The target was the HTH TFE/IIEalpha-type domain of transcription factor E from Ignicoccus hospitalis.

Target sequence: PLEELLEFVRSVAGEDGVRVFKELMRYEDISEEQLTETLGMKPNDVRRALYKLERYGLVRNYKIRNENDGTYIYYWYVDRETLN

Starting nanobody, numbered sequentially rather than by an antibody scheme: QVQLVESGGGLVQPGGSLRLSCAASGFKSGLFAFYAMGWFRQAPGQGLEAVAAIDGEGTPTYYADSVKGRFTISRDNSKNTLYLQMNSLRAEDTAVYYCAAFKPSLSGRPPTSAYWGQGTLVTVSS

Folding the sequences together gives this model.
């Protein structure tokens, strides 16, 4: 049930965690920069929330290399078992 | 399990209107609102064309140029239903219309959590 999941998210990652997690649920994947833009949160608060959520196995990430400049962009997503 | 069922198709004269509905069932409580939705169409002998899309909060995010100003996408999350209001219909709008529920991928990789309906036929003819 969604309500119980969100209460657990709040307990481990606070209100910032709930905001980030709900936004993540809207996408197959999304980068930290895109999350920051859509939520209007400070980048460090987004990053902190993501790592708290990851610590509890609620979200995961992978990276994609930008071929133009060799940098990496990390994309985050809700772990499928979390939604089950 | 999630199922999407379209309705509202039929035969209509040019200039007429139709309203398509897509009823979703099988979503766990509260989860429908986290899916973007879209209408897609396929005319005989043609590929699949995206017609309109809407985010989980009910904000339209896409209209094909050929339908702008004539079609309106909307949704009612309390009824788990997606709509397409089609006005000023033209012969070129003849197609099978499909609804889909999906989560956008912002990395560019194909989404793996899409659901599709079986389609409803719209025929615009004199």
């Amino acid at each position: 049930p969604l309500e119980e999941l969100l209460e657990f998210v709040r307990s481990v990652a606070g209100e910032d965690g709930v905001r980030v997690f709900k936004e993540l649920m809207r996408y197959e994947d999304i980068s930290e920069e895109q999350l920051t833009e859509t939520l209007g949160m400070k980048p460090n608060d987004v990053r902190r929330a993501l790592y708290k959520l990851e610590r509890y196995g609620l979200v995961r990430n992978y990276k994609i290399r930008n071929e133009n400049d060799g940098t990496y962009i990390y994309y985050w997503y809700v772990d499928r078992e979390t939604l089950n | 399990q999630v199922q999407l069922v379209e309705s509202g198709g039929g035969l209509v004269q040019p200039g007429g209107s139709l309203r398509l509905s897509c009823a979703a069932s099988g979503f766990k409580s509260g989860l429908f609102a986290f899916y973007a939705m879209g209408w897609f169409r396929q005319a005989p002998g043609q590929g699949l064309e995206a017609v309109a899309a809407i985010d989980g909060e009910g904000t339209p995010t896409y209209y094909a140029d050929s339908v702008k100003g004539r079609f309106t996408i909307s949704r009612d999350n309390s009824k788990n239903t997606l709509y397409l209001q089609m006005n000023s219909l033209r012969a070129e709008d003849t197609a099978v219309y499909y609804c889909a529920a999906f989560k956008p991928s912002l990395s560019g990789r194909p989404p793996t959590s899409a659901y599709w309906g079986q389609g409803t036929l719209v025929t615009v003819s004199s």

All structures and outcomes described here were computed, so they are predictions that await measurement.

## Trial 1: S29L+F34W

The predicted effect of S29L+F34W on binding was strongly unfavorable, so the starting design remained the reference, the design to beat. In the binder's CDR1 loop, Ser29 had only grazed target Leu2, while Phe34 had rested against target Leu2, Lys22 and Met25. The mutant could not be placed reliably on the target. Tryptophan may have been too bulky, but the two mutations could not be judged separately.

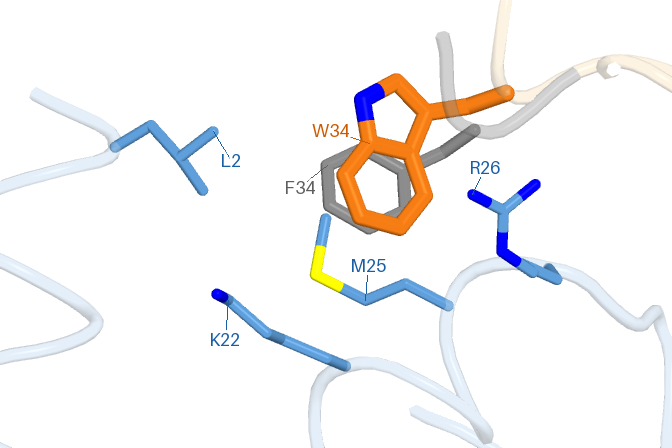
F34W with target Leu2, Lys22, Met25 and Arg26, showing the old side chain in gray, the new one in orange and target residues in blue. Dashes in these pictures mark polar contacts in a single prediction; some don't hold up in repeat predictions, and the text doesn't count them.

## Trial 2: F34Q

In terms of predicted binding, F34Q was a large step backward from the reference and was dropped. No dependable bound arrangement emerged. Phenylalanine had offered a flat, nonpolar face to target Leu2, Lys22 and Met25, and polar glutamine was probably a poor partner for their hydrocarbon portions.

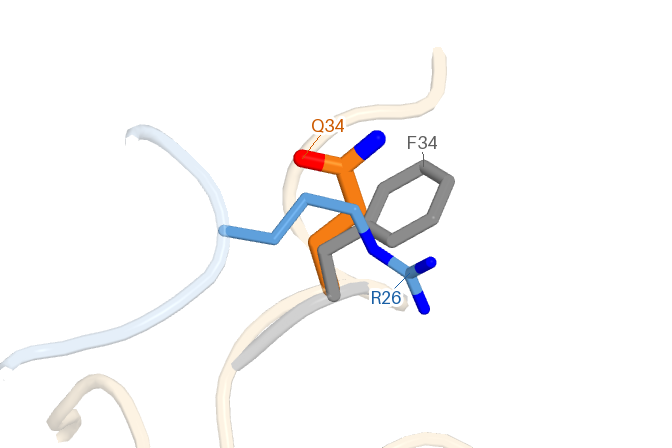
F34Q with target Arg26, the old binder superimposed on the new pose.

## Trial 3: F34W+S107Y

Modelled binding after F34W+S107Y was greatly reduced, and the reference stood. In CDR3, binder Ser107 had hydrogen-bonded to target Asp29 and Tyr62 and leaned on target Tyr75, a setting that might not accommodate a large ring. The mutant's placement was again uncertain. Both tryptophan-bearing pairs had fared badly, which cast suspicion on F34W without isolating it.

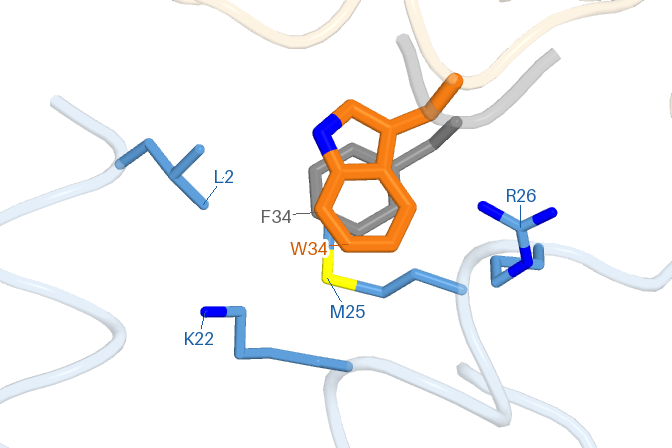
F34W with target Leu2, Lys22, Met25 and Arg26.

## Trial 4: L106R

With L106R, affinity was expected to increase slightly, and this design became the reference. Like leucine, the CDR3 arginine lay against target Tyr27, Ile30 and Gln34 while its backbone bonded to target Asp29. Its backbone also gained a hydrogen bond to target Gln34, although binder Thr112 lost its bond to target Arg80. Arginine's long hydrocarbon stem plausibly stood in for leucine, showing how a charged residue can still serve in packing.

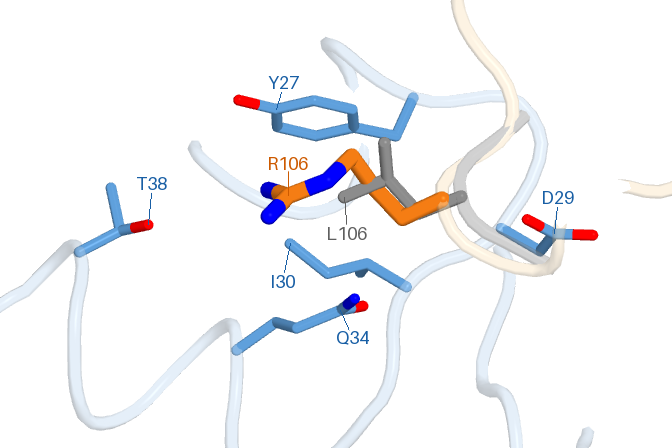
L106R with target Tyr27, Asp29, Ile30, Gln34 and Thr38.

## Trial 5: P104K+R109S

When P104K+R109S was introduced into the reference, predicted binding was severely weakened, and neither mutation was kept. Binder Pro104 had sat against target Tyr27 and shared a main-chain hydrogen bond with target Glu28. Binder Arg109 had bonded to target Tyr62 and rested on both it and Ile64. The mutant gave no trustworthy complex. Losing proline's rigidity, arginine's reach or both could have unsettled CDR3.

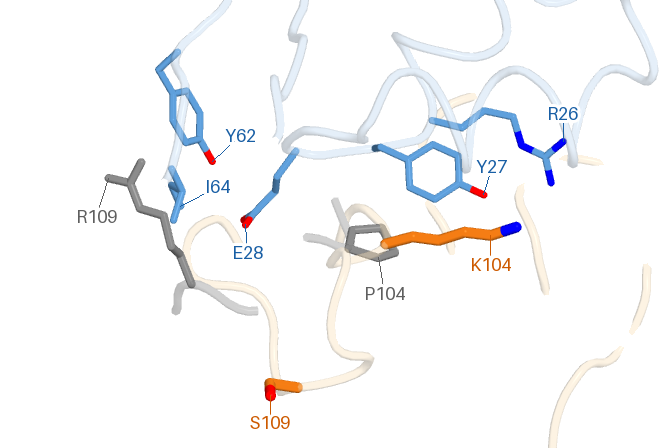
P104K+R109S with target Arg26, Tyr27, Glu28, Tyr62 and Ile64.

## Trial 6: S113N

The computed effect of S113N on binding was essentially null, so serine stayed. In CDR3, binder Ser113 had hydrogen-bonded to target Glu28, whereas asparagine merely brushed target Glu28 and Arg80. That bond apparently mattered little, as can happen when water offers an alternative partner.

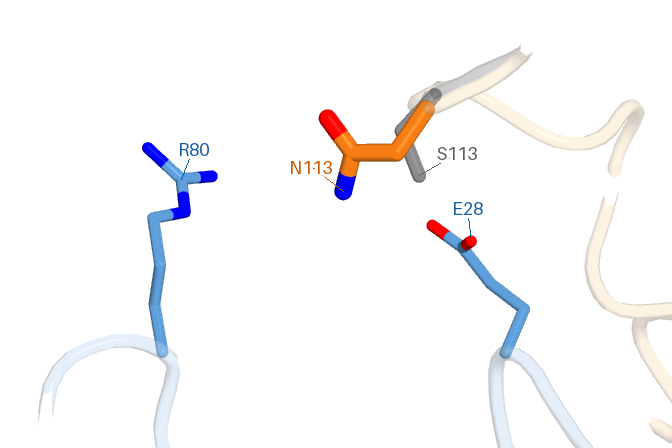
S113N with target Glu28 and Arg80.

## Trial 7: K103M

For predicted binding, K103M was a major setback and was discarded. Binder Lys103, in CDR3, had lain along target Met25, Arg26, Tyr27 and Glu28 and donated a hydrogen bond to the Met25 backbone. Methionine kept the packing but could not supply the bond.

Elsewhere, binder Leu31 settled onto target Leu2, but binder Lys28, Ser105 and Arg109 lost contacts with target Asn84, Glu28 and Tyr62, respectively. The cost may therefore have been spread across the interface.

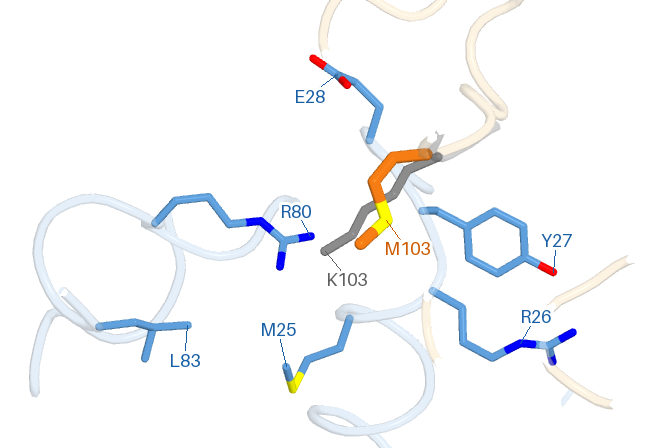
K103M with target Met25, Arg26, Tyr27, Glu28, Arg80 and Leu83.

## Trial 8: L31F+K103L

Modelled binding after L31F+K103L was improved, and both mutations entered the reference. In CDR1, binder Leu31 had scarcely reached target Leu2 and Met25, whereas phenylalanine packed against both. Binder Ser29 also gained a main-chain hydrogen bond with target Leu2.

Binder Leu103 stayed against target Arg26, Tyr27 and Glu28 but gave up lysine's contacts with Met25, and binder Lys28 lost its bond to the backbone of target Asn84. Better nonpolar packing plausibly outweighed those losses, though this trial could not divide the credit.

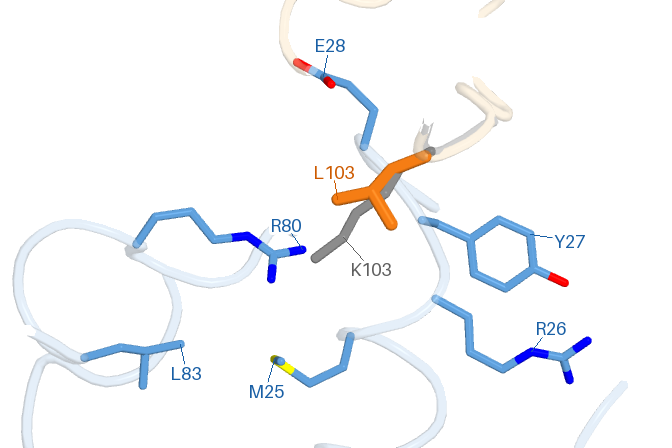
K103L with target Met25, Arg26, Tyr27, Glu28, Arg80 and Leu83.

## Trial 9: E57D+S113N

With E57D+S113N, affinity was predicted to rise slightly, and the pair was carried forward. In CDR2, the shorter Asp57 preserved glutamate's salt bridge to target Arg26. Binder Asn113 now bonded to target Glu28 through both backbone and side chain. S113N alone had been neutral, but in an earlier reference, so the gain could not be assigned to either mutation.

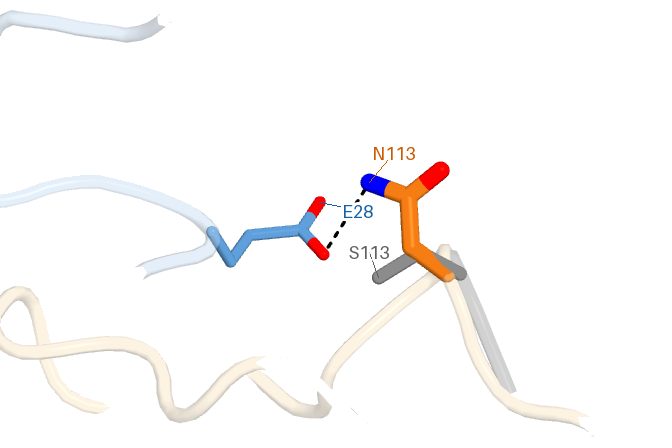
S113N with target Glu28.

## Trial 10: S29P+A114V

Introducing S29P+A114V left computed binding essentially unchanged, and the reference was retained. Binder Ser29 had skimmed target Pro1 and Leu2, and proline skimmed only Leu2. Neither alanine nor valine at CDR3 position 114 touched the target steadily. Binder Ser105 and Asn113 lost contacts with target Glu28 at no evident cost, suggesting that those interactions were dispensable.

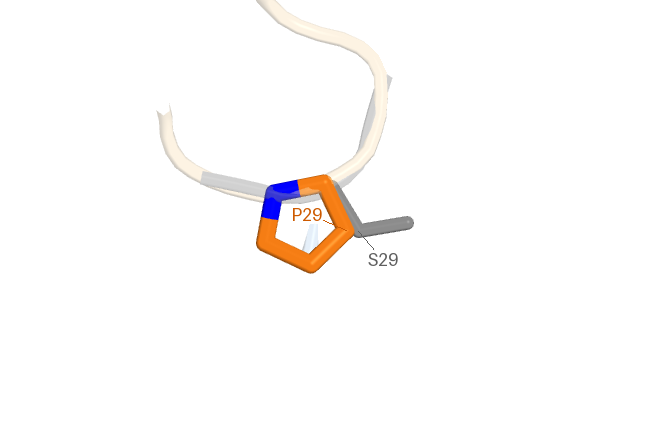
S29P, with no target residue near enough to be drawn.

## Trial 11: A36S

The predicted effect of A36S on binding was favorable, making this the new reference. Neither residue at this CDR1 position made lasting contact with the target, and the only change elsewhere was the loss of a bond from the backbone of binder Asn113 to target Glu28. The contacts did not explain the gain. The added hydroxyl might have helped support the binder's own loops.

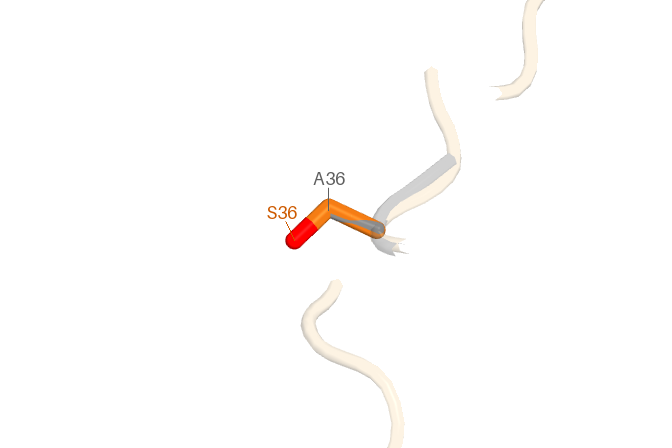
A36S, with no target residue near enough to be drawn.

## Trial 12: L103K

In modelled binding, L103K was a step backward from the reference, so leucine stayed. The restored lysine regained its packing and hydrogen bond with target Met25, and the backbone of binder Arg106 bonded to target Gln34. Binder Lys28 traded its bond to the side chain of target Asn84 for bonds to the backbones of Leu83 and Asn84, while binder Thr112 and Asn113 lost bonds to target Glu28.

This reversal isolated position 103 and favored leucine in this setting. Its fit apparently counted for more than lysine's hydrogen bonding.

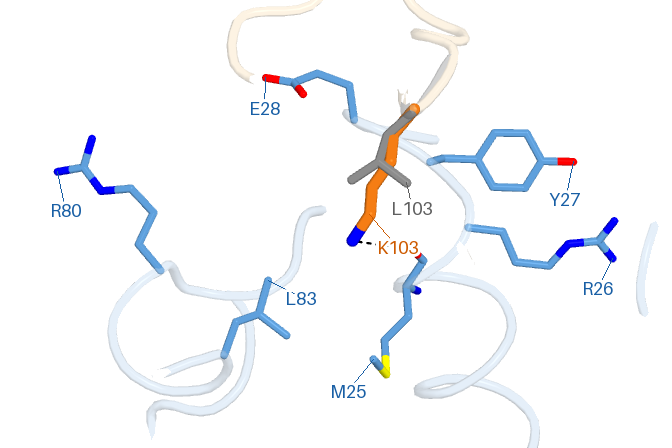
L103K with target Met25, Arg26, Tyr27, Glu28, Arg80 and Leu83.

## Trial 13: P111R

With P111R, affinity was expected to stay put, and the mutation was not adopted. Both proline and arginine at this CDR3 position made only glancing contact with target Glu28, so the new positive charge produced no salt bridge. Binder Ser105, Thr112 and Asn113 reshuffled their contacts with that glutamate to no clear benefit.

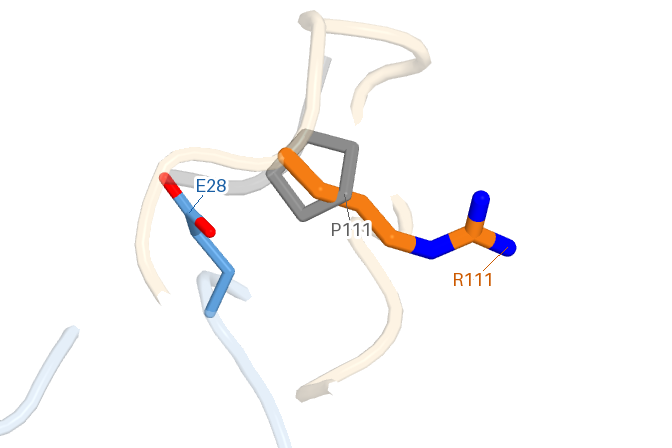
P111R with target Glu28.

## Trial 14: F31E

When F31E was introduced, predicted binding was greatly weakened, and phenylalanine was retained. Its ring had covered target Leu2 and Met25, whereas glutamate found no stable contact, probably because burying a charge against nonpolar side chains is costly. Binder Lys28 lost its bond to target Asn84, and binder Ser105 and Asn113 lost contacts with target Glu28. New salt bridges from binder Arg109 to target Glu28 and Asp29 did not compensate.

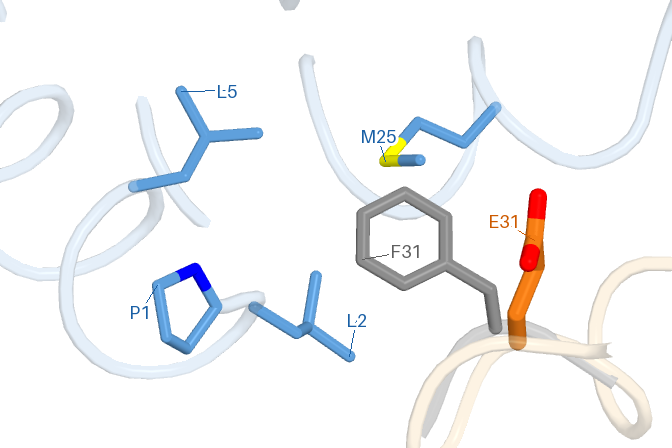
F31E with target Pro1, Leu2, Leu5 and Met25.

## Trial 15: L103K+R106L

The computed effect of L103K+R106L on binding was unfavorable, and the reference held. Binder Lys103 again bonded to the backbone of target Met25, with much the same shifts elsewhere as in trial 12. Binder Leu106 reproduced arginine's packing against target Tyr27, Ile30 and Gln34 and its backbone bonds to Asp29. Since L103K alone had also been unfavorable, the result said little about position 106.

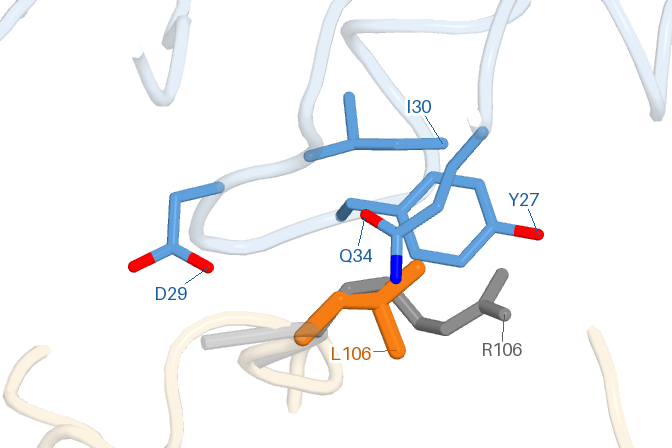
R106L with target Tyr27, Asp29, Ile30 and Gln34.

## Trial 16: F31W

In predicted binding, F31W fell behind the reference and was set aside. Tryptophan kept contact with target Met25 but exchanged target Leu2 for Leu83. Binder Arg109 gained a salt bridge to target Asp29, while binder Lys28, Ser105 and Asn113 lost the same contacts as with F31E. Being aromatic was seemingly not enough, as the larger ring appeared to fit this patch less well.

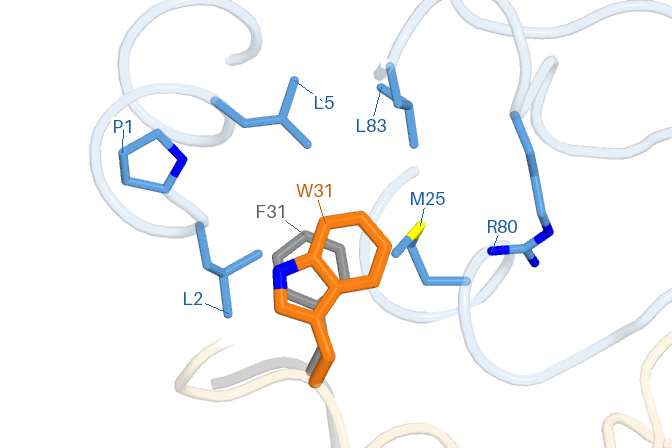
F31W with target Pro1, Leu2, Leu5, Met25, Arg80 and Leu83.

## Trial 17: L103I

Modelled binding after L103I was sharply reduced, leaving the reference in place. Isoleucine still met target Tyr27 and Glu28 but lost leucine's contact with Arg26. Other contacts shifted too, with binder Phe31 reaching target Leu5 and binder Ser105 and Asn113 losing contacts with target Glu28. Isoleucine branches closer to the backbone than leucine, so shape probably made the difference between these equally sized, nonpolar residues.

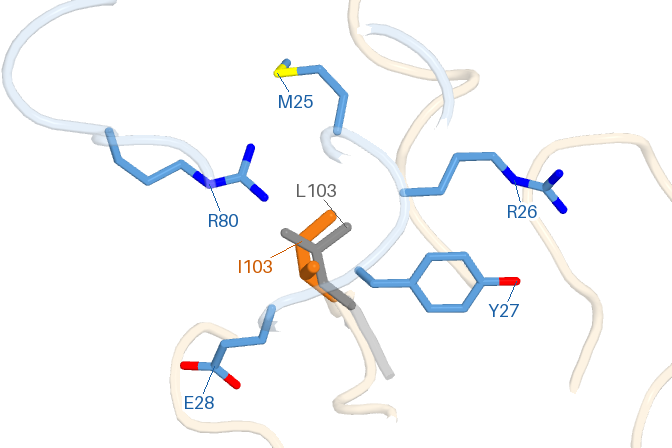
L103I with target Met25, Arg26, Tyr27, Glu28 and Arg80.

## What the predictions favored

The best design was the reference established in trial 11, carrying L31F+A36S+E57D+K103L+L106R+S113N. Its interface was modelled with confidence, and its predicted binding was far better than that of the starting design.

Final sequence: QVQLVESGGGLVQPGGSLRLSCAASGFKSGFFAFYSMGWFRQAPGQGLEAVAAIDGDGTPTYYADSVKGRFTISRDNSKNTLYLQMNSLRAEDTAVYYCAAFLPSRSGRPPTNAYWGQGTLVTVSS

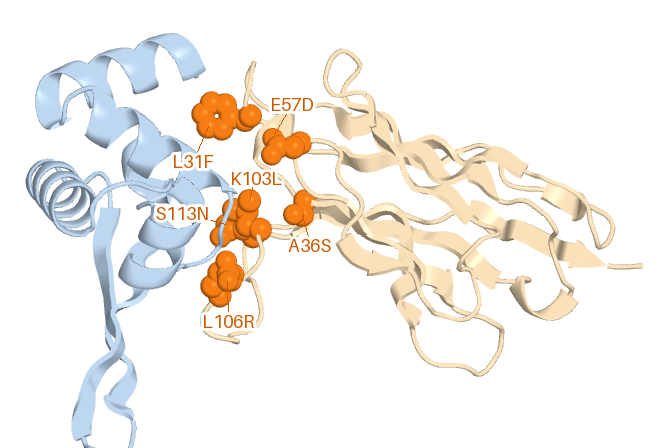
The final complex, with the target in pale blue, the binder in pale orange and side chains that differ from the start as orange spheres.

In CDR1, the predictions favored phenylalanine at positions 31 and 34, covering the nonpolar patch formed by target Leu2 and Met25. They also preferred serine to alanine at 36, for reasons the contacts left open. In CDR2, acidic residues at 55 and 57 paired with target Arg26, although removing those charges was never tested.

CDR3 followed the target stretch from Arg26 to Ile30. Binder position 103 did best with leucine, while 106 accepted leucine or, slightly better, arginine. Binder Pro104 and Arg106 supplied main-chain hydrogen bonds to target Glu28 and Asp29, binder Ser105, Ser107 and Thr112 offered small polar side chains to the same acidic pair, and binder Arg109 rested on target Tyr62. Positions 104, 107 and 109 were changed only in double mutants, so keeping them was prudent but not individually tested.

The predictions argued against glutamate or tryptophan at binder position 31, glutamine and probably tryptophan at 34, and methionine, isoleucine or a return to lysine at 103. Mutations at the fringe, at 111, 113 and 114, appeared to matter little. Overall, they favored well-fitted nonpolar side chains at 31, 34 and 103, whose loss was not repaid by new hydrogen bonds or salt bridges.